Scientist: The target is Na(+)-translocating NADH-quinone reductase subunit B from Gammaproteobacteria.

Target sequence: MPISLTHLKMQLKVEKVVFHSLDLSLYQVSAVVGGQELLVTDDDGKPLRDHSLHGLQKHFKAVRAESHVLRQQSAYDEMVGHNHSAADNTMEIPIAINPMV

Starting minibinder: SPWFNVAGIPGMEAIIEDDDDSGKVIIRFRQSIKKLGLKFEPVKKRVEKLKKEFPDVLASIHNDTPDDEIAIILMMKPKRAQEMIDKIVEIVQN

The two are predicted to dock like this:
């Protein structure tokens, strides 16, 4: 279930803002609210996307989030490439909430 | 601290933030239920009524159970901000 950025700003607390790297250096974003991960959209219901991670993060200045992470899928499964769930191959890299440098 | 005391309401604090992304103002209120004798459900009902009266204003209300506090969040155009502050003060005093 998605959540608009506008409504995300109305949350008392956001546990985590999760940036996803997509193909072609494109990013989209989800947020963990009340233990539920929700895709973040604009007011028209379209997923927020940007080619700049910094550019996407700037929209979240007014969101009361405890952390920002970049979530990436590992290129290799160290178990010799067996078919695993996406969660098994996922890494989360903490990133600065205010990335001004 | 960027939180300031709301005049005339002991124990209520507020913070005002500009949201450059939307061009709107976000106002956050917090207050201990015990200090004002407020009950969450009556205040929640009044905030819901306020939302219906002002469809151009976003409002949410939260109960911060560990601290026994009420939190109210508003988002609106800057020109509306003072009117909404006055309405929240009225809601909490009743």
């Amino acid at each position: 279930m998605p959540i608009s950025l506008t409504h995300l700003k109305m949350q008392l607390k956001v546990e985590k803002v999760v940036f996803h790297s997509l193909d072609l250096s494109l990013y989209q974003v989800s947020a963990v609210v009340g233990g539920q991960e929700l895709l973040v959209t604009d007011d028209d219901g379209k997923p927020l996307r940007d080619h700049s991670l910094h550019g996407l993060q700037k929209h979240f200045k007014a969101v009361r989030a405890e952390s920002h992470v970049l979530r990436q899928q590992s290129a290799y499964d160290e178990m010799v490439g067996h078919n695993h769930s996406a969660a098994d191959n996922t890494m989360e890299i903490p990133i600065a909430i205010n990335p001004m440098v | 601290s960027p939180w300031f005391n709301v005049a005339g309401i002991p124990g209520m604090e507020a913070i005002i933030e500009d949201d450059d992304d939307s061009g709107k103002v976000i106002i956050r209120f917090r207050q201990s239920i015990k200090k004002l004798g407020l009950k969450f459900e009556p205040v929640k009902k009044r905030v819901e009524k306020l939302k219906k009266e002002f469809p151009d204003v976003l409002a949410s209300i939260h109960n911060d159970t560990p601290d026994d506090e009420i939190a109210i969040i508003l988002m609106m155009k800057p020109k509306r901000a003072q009117e909404m502050i006055d309405k929240i003060v009225e809601i909490v005093q009743n």

Colleague: Every structure and outcome here is a computed prediction, with nothing measured.

Scientist: Does F54N reduce the binder's affinity for the target?

Colleague: No, predicted affinity increases, making this mutant the incumbent. Neither residue at this loop position keeps contact with the target. Elsewhere, binder Arg28 gains a hydrogen bond to the backbone of target Lys9, and binder Asp19 leaves target Ala62. The contacts offer no direct explanation.

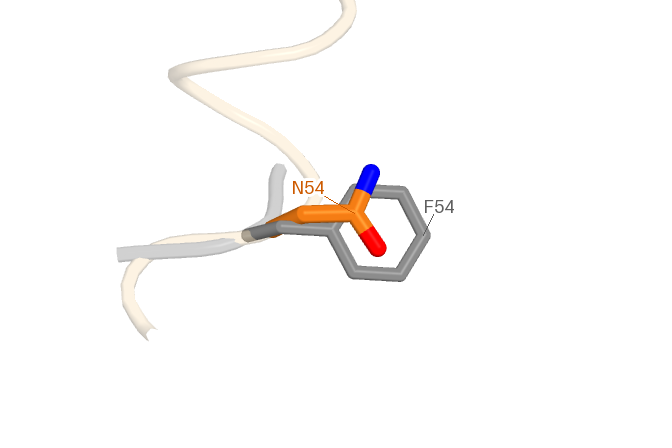
F54N, with the old side chain gray and the new orange; target residues, otherwise blue, are too distant to appear. These views use one predicted model apiece and draw its polar contacts as dashes; the description keeps to bonds found in a majority of the models.

Scientist: Would H62A make binding worse or better?

Colleague: Far worse, by prediction. Binder His62, on strand 3, hydrogen-bonds to the backbone of target Met10 and rests against target Gln11 and Leu12. With alanine, the binder cannot be placed reliably, suggesting that the histidine is an anchor.

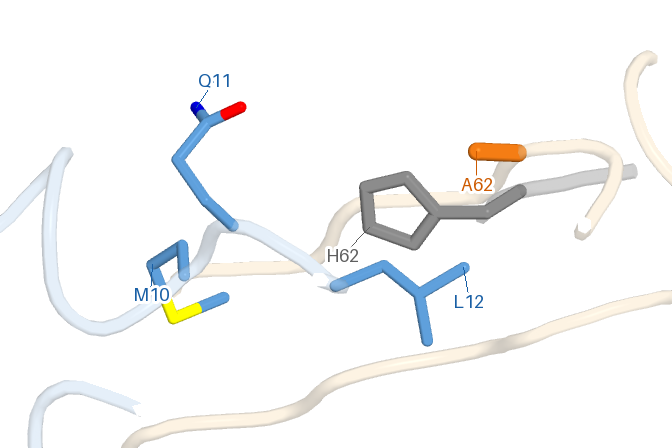
H62A beside target Met10, Gln11 and Leu12.

Scientist: Could I15E+P42A+D86G boost binding?

Colleague: Yes, predicted binding improves, and all three swaps carry forward. On strand 1, binder Ile15 only grazes target Arg64, whereas Glu15 forms a salt bridge with it. Binder Glu17 and Asp19 settle against target Ala62, and binder Ala71 against target Leu12, while target Lys9 loses contacts with binder Arg28 and Met75. The two helix swaps make no lasting target contact. The bridge plausibly helps, but its effect isn't isolated.

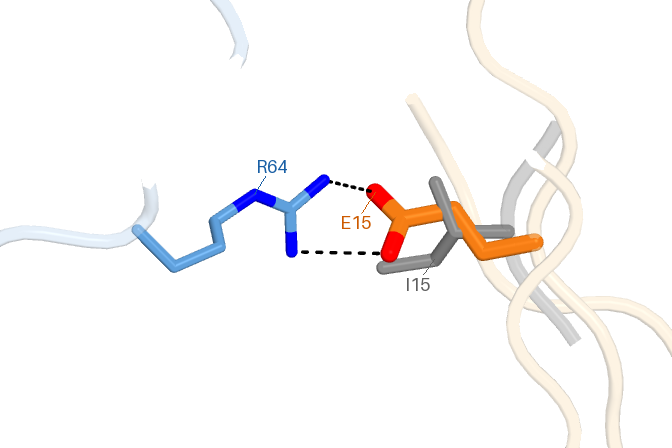
I15E beside target Arg64.

Scientist: True or false: S60D+D64S binds less tightly than the incumbent.

Colleague: True, far less tightly in the prediction. On strand 3, binder Ser60 hydrogen-bonds to the backbone of target Met10, and binder Asp64 touches target Leu12. The mutant has no dependable placement. Aspartate cannot donate a hydrogen bond as serine does, which may matter, though either swap could be responsible.

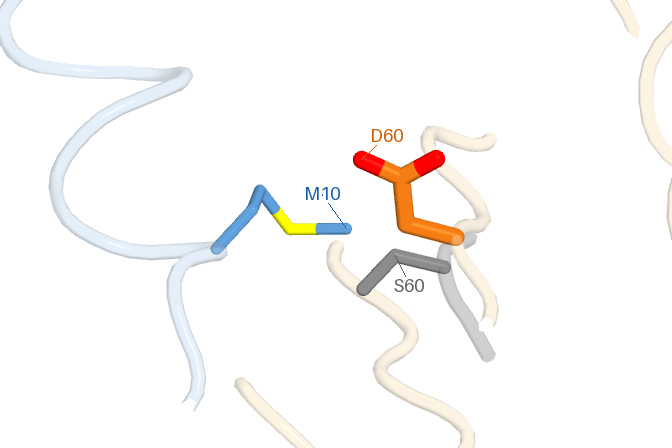
S60D beside target Met10.

Scientist: Suppose E17W+L58H+H62L were introduced. What would happen?

Colleague: Binding is expected to weaken sharply. Binder Trp17 lies against target Arg64 but lacks glutamate's salt bridge to it. Binder His58 keeps leucine's contact with target Met10 and adds target Thr6. Binder Leu62 retains only target Leu12, and the hydrogen bonds from binder positions 60 and 62 to the Met10 backbone both vanish. Packing apparently cannot replace those polar links, though the blame can't be divided.

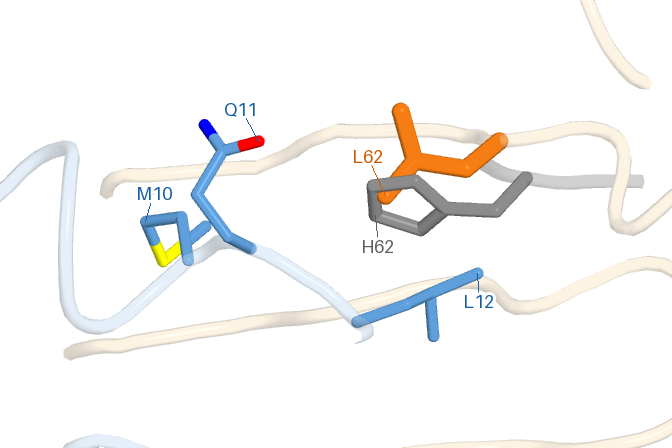
H62L beside target Met10, Gln11 and Leu12.

Scientist: Does Q31A reduce affinity?

Colleague: No, computed affinity rises, and this becomes the incumbent. Binder position 31, on strand 2, has no persistent target contact with either side chain, and binder Asp64 loses its contact with target Leu12. That leaves the gain unexplained.

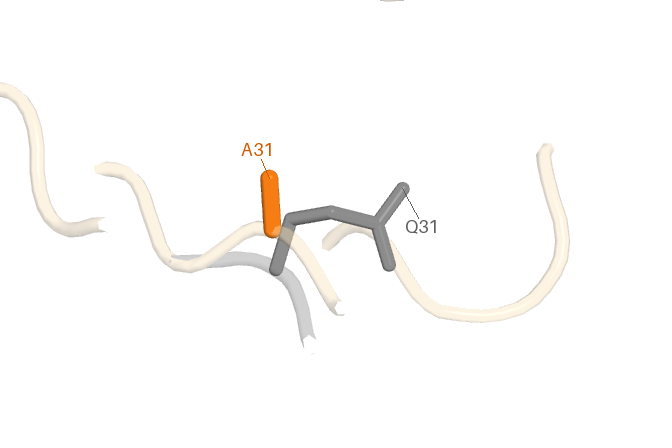
Q31A, with no target residue near enough to draw.

Scientist: Would I26A make the binder worse or better?

Colleague: Much worse, as modelled. Binder Ile26, on strand 2, packs against target Lys9, and alanine loses that contact. Lysine has a long hydrocarbon stem beneath its charge, which probably benefits from a sizeable nonpolar neighbour.

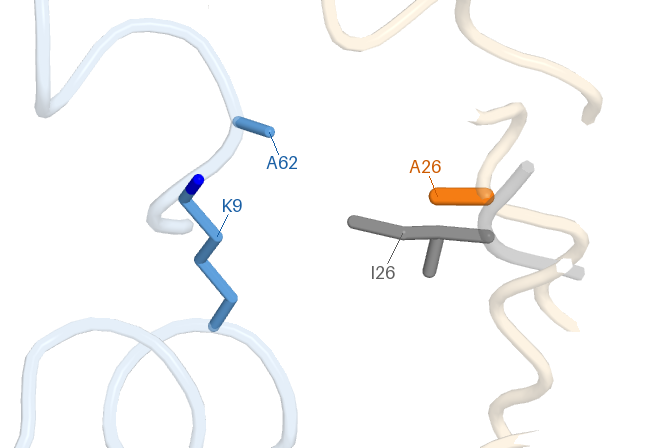
I26A beside target Lys9 and Ala62.

Scientist: Could E15N+A71L strengthen binding?

Colleague: No, predicted binding falls steeply, and no reliable arrangement emerges. Neutral asparagine cannot reproduce binder Glu15's salt bridge with target Arg64. On strand 4, binder Ala71 already touches target Leu12, so leucine may crowd it. Either or both could matter.

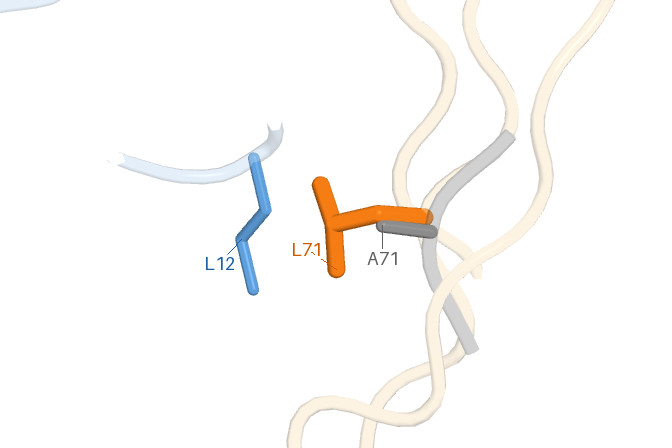
A71L beside target Leu12.

Scientist: True or false: R28K binds less tightly than the incumbent.

Colleague: True, and the predicted loss is large. Binder Arg28, on strand 2, hydrogen-bonds to the backbone of target Ala62 and lies against target Arg64 despite their like charges. Lysine keeps the charge near Arg64 but loses both interactions, and binder Glu15's salt bridge goes too. New contacts from binder Lys28 and Ile73 to target Leu12 don't compensate. Arginine's flat, hydrogen-bonding tip seems to matter more than its charge.

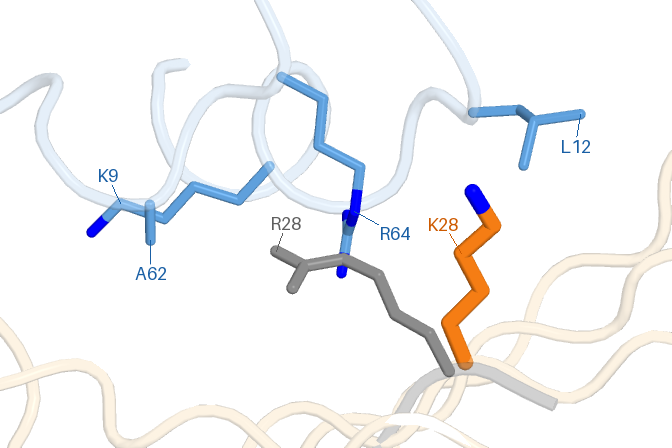
R28K among target Lys9, Leu12, Ala62 and Arg64.

Scientist: Suppose the swap were R28A. What then?

Colleague: Predicted binding weakens, though less than with lysine. Binder Ala28 loses the backbone bond and scarcely reaches target Arg64. Binder Glu17 loses its bridge to Arg64, while binder Asp20 gains one to target Lys61 and binder Ile73 meets target Leu12. Alanine may cost less because it puts no positive charge beside Arg64.

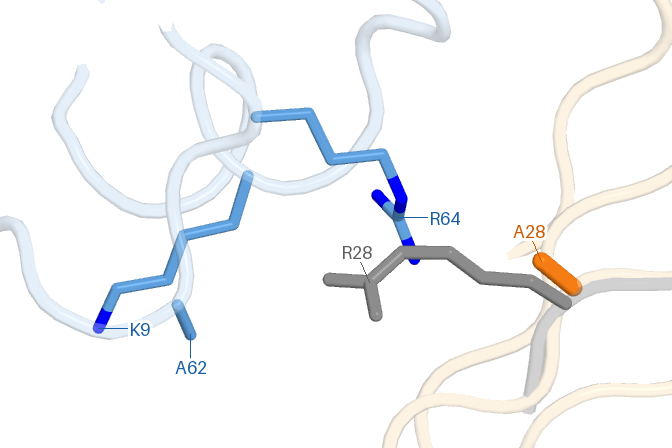
R28A beside target Lys9, Ala62 and Arg64.

Scientist: Does D21T+R28M+I73K reduce affinity?

Colleague: Yes, modelled affinity drops greatly. At binder loop position 21, threonine trades a salt bridge with target Lys9 for a hydrogen bond, and still touches target His59 without bonding to it. Binder Met28 contacts target Leu12 instead of Ala62 and Arg64. On strand 4, binder Lys73 still packs against target Met10 and adds bonds to the backbones of target Lys9 and Gln11, but brings positive charge near Arg64. Each swap has a plausible cost.

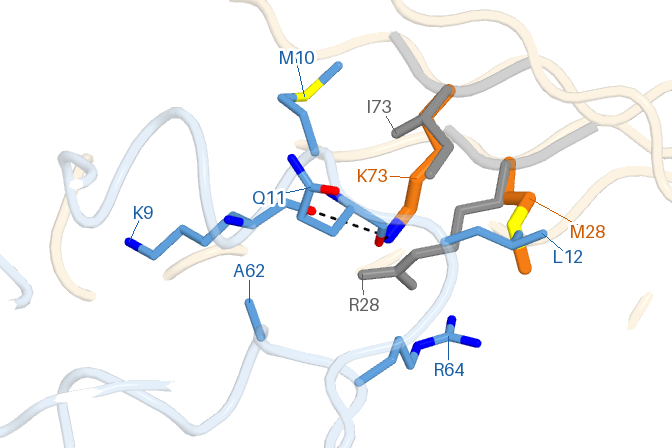
I73K and R28M among target Lys9, Met10, Gln11, Leu12, Ala62 and Arg64.

Scientist: Would E17V+R28D+L58I make binding worse or better?

Colleague: Far worse in the prediction, with no trustworthy placement. Binder Val17 cannot form a salt bridge with target Arg64, binder Asp28 cannot donate arginine's hydrogen bond to target Ala62, and binder Ile58 reshapes a side chain that meets target Met10. Which matters most is unresolved.

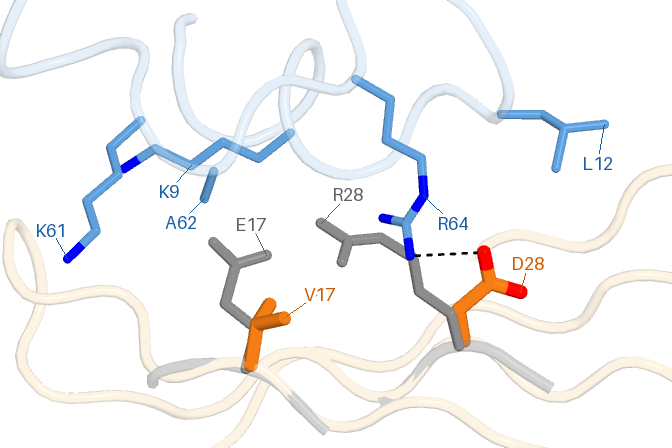
R28D and E17V among target Lys9, Leu12, Lys61, Ala62 and Arg64.

Scientist: Could L58R boost binding?

Colleague: No, it is predicted to reduce binding severely. Binder Leu58, on strand 3, sits against target Met10. Arginine keeps that contact and adds target Thr6, so the contacts alone don't explain the drop. Perhaps a charged group is poorly suited to covering nonpolar methionine.

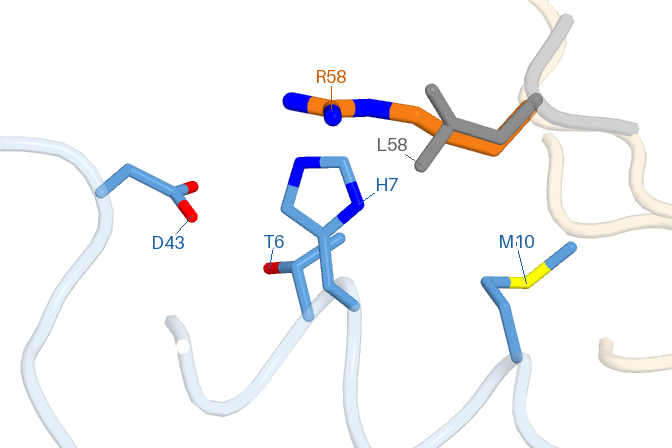
L58R among target Thr6, His7, Met10 and Asp43.

Scientist: True or false: D19E+D20S+R28K binds less tightly than the incumbent.

Colleague: True, computed binding is far weaker, and the binder's position is uncertain. In the incumbent, Asp19 on strand 1 forms a salt bridge with target Lys9, while loop residue Asp20 just brushes target Lys61. R28K is very damaging alone, so this says little about the other two swaps.

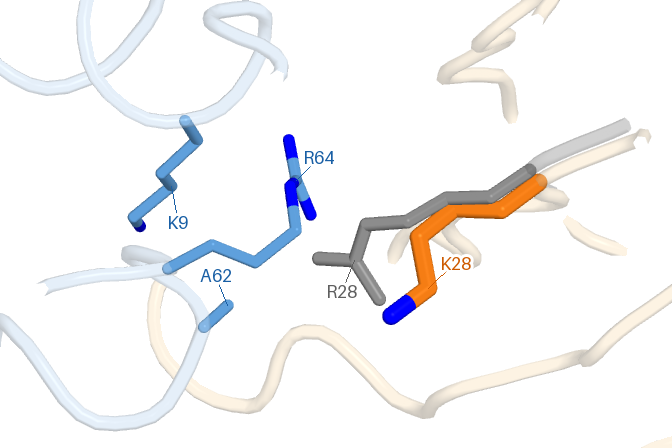
R28K beside target Lys9, Ala62 and Arg64.

Scientist: Suppose I26Q+R28Q were introduced. How would binding respond?

Colleague: It is expected to weaken greatly. Binder Gln26 replaces packing with hydrogen bonds to the backbone of target Lys9 and to target Arg64. Binder Gln28 loses the bond to target Ala62 and only skims target Leu12 and Arg64. Binder Glu15 and Glu17 both lose their salt bridges, suggesting that the new bonds cannot repay the disrupted network around Arg64.

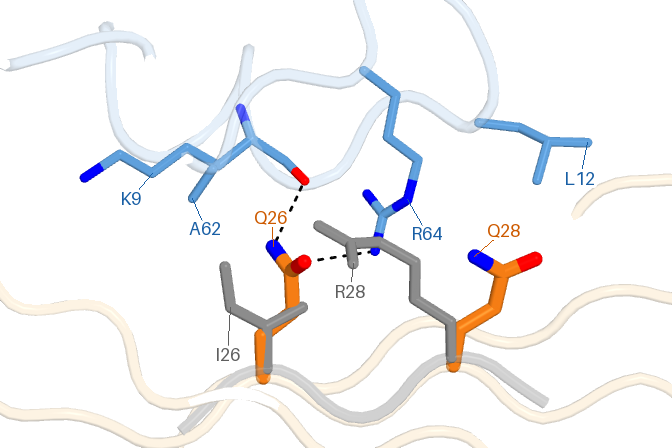
I26Q and R28Q among target Lys9, Leu12, Ala62 and Arg64.

Scientist: Does T65P+K79S reduce affinity?

Colleague: No, predicted affinity increases, and both swaps join the incumbent. Binder Thr65, in a loop, hardly touches target Leu12; proline makes no steady contact, but neighbouring binder Asp64 regains its contact with Leu12. Binder position 79, on helix 2, has no lasting target contact either way. Proline might stiffen the loop, though neither swap is tested alone.

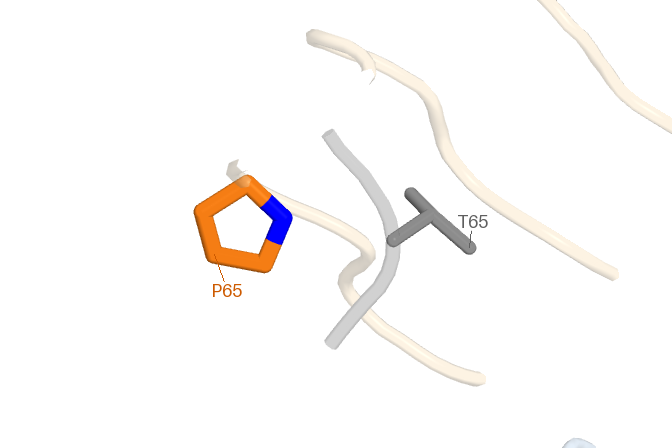
T65P, with the old binder overlaid on the new pose and no target residue close enough to draw.

Scientist: Would E15L make binding worse or better?

Colleague: Worse, by prediction, so Glu15 stays. Binder Leu15 gives up the salt bridge and merely grazes target Arg64, much like the original isoleucine. This single swap supports the inference that negative charge helps here.

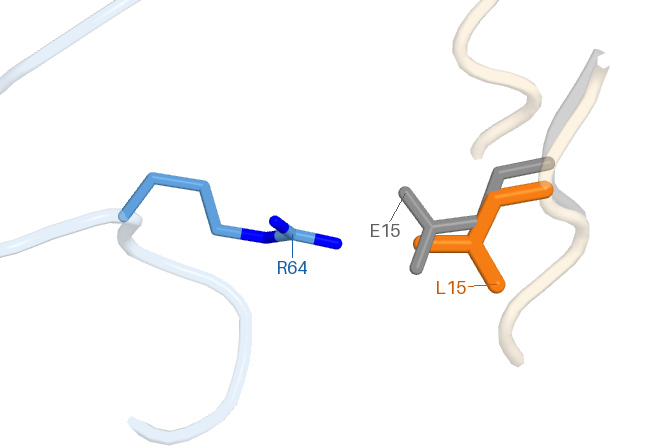
E15L beside target Arg64.

Scientist: Which design is best overall?

Colleague: The one carrying I15E+Q31A+P42A+F54N+T65P+K79S+D86G. It is predicted to bind far better than the start, with a confidently modelled interface.

Final sequence: SPWFNVAGIPGMEAEIEDDDDSGKVIIRFRASIKKLGLKFEAVKKRVEKLKKENPDVLASIHNDPPDDEIAIILMMKPSRAQEMIGKIVEIVQN

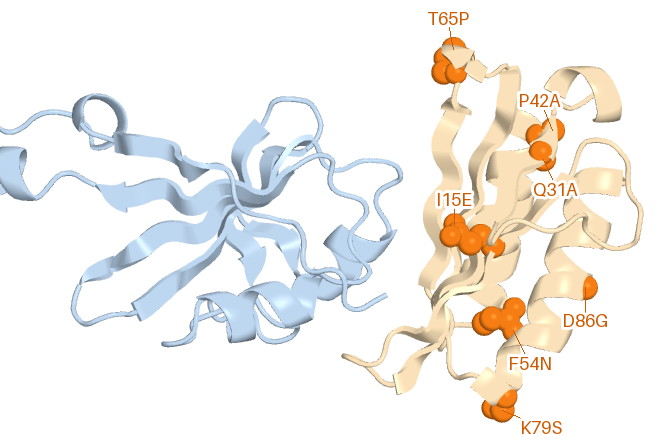
The final complex, with the target pale blue, the binder pale orange and side chains that differ from the start as orange spheres.

Scientist: What does this target want from a binder?

Colleague: The predictions favor acidic side chains facing its positive charges: binder Glu15 and Glu17 at target Arg64, and binder Asp19 and Asp21 at target Lys9. They also favor hydrogen bonds to the target's backbone, from binder Arg28 to Ala62 and from binder Ser60 and His62 to Met10.

Nonpolar packing completes the modelled site: binder Ile26 and Met75 at target Lys9, binder Leu58, Ile73 and Met75 at target Met10, and binder Ala71 at target Leu12. Single swaps support binder positions 15, 26, 28, 58 and 62; the rest rely on contacts or combined swaps.

The predictions disfavor replacing binder Arg28, even with lysine, trimming Ile26 or His62 to alanine, making Glu15 nonpolar, or putting arginine at position 58. Swaps away from the interface can help, for reasons the contacts don't reveal.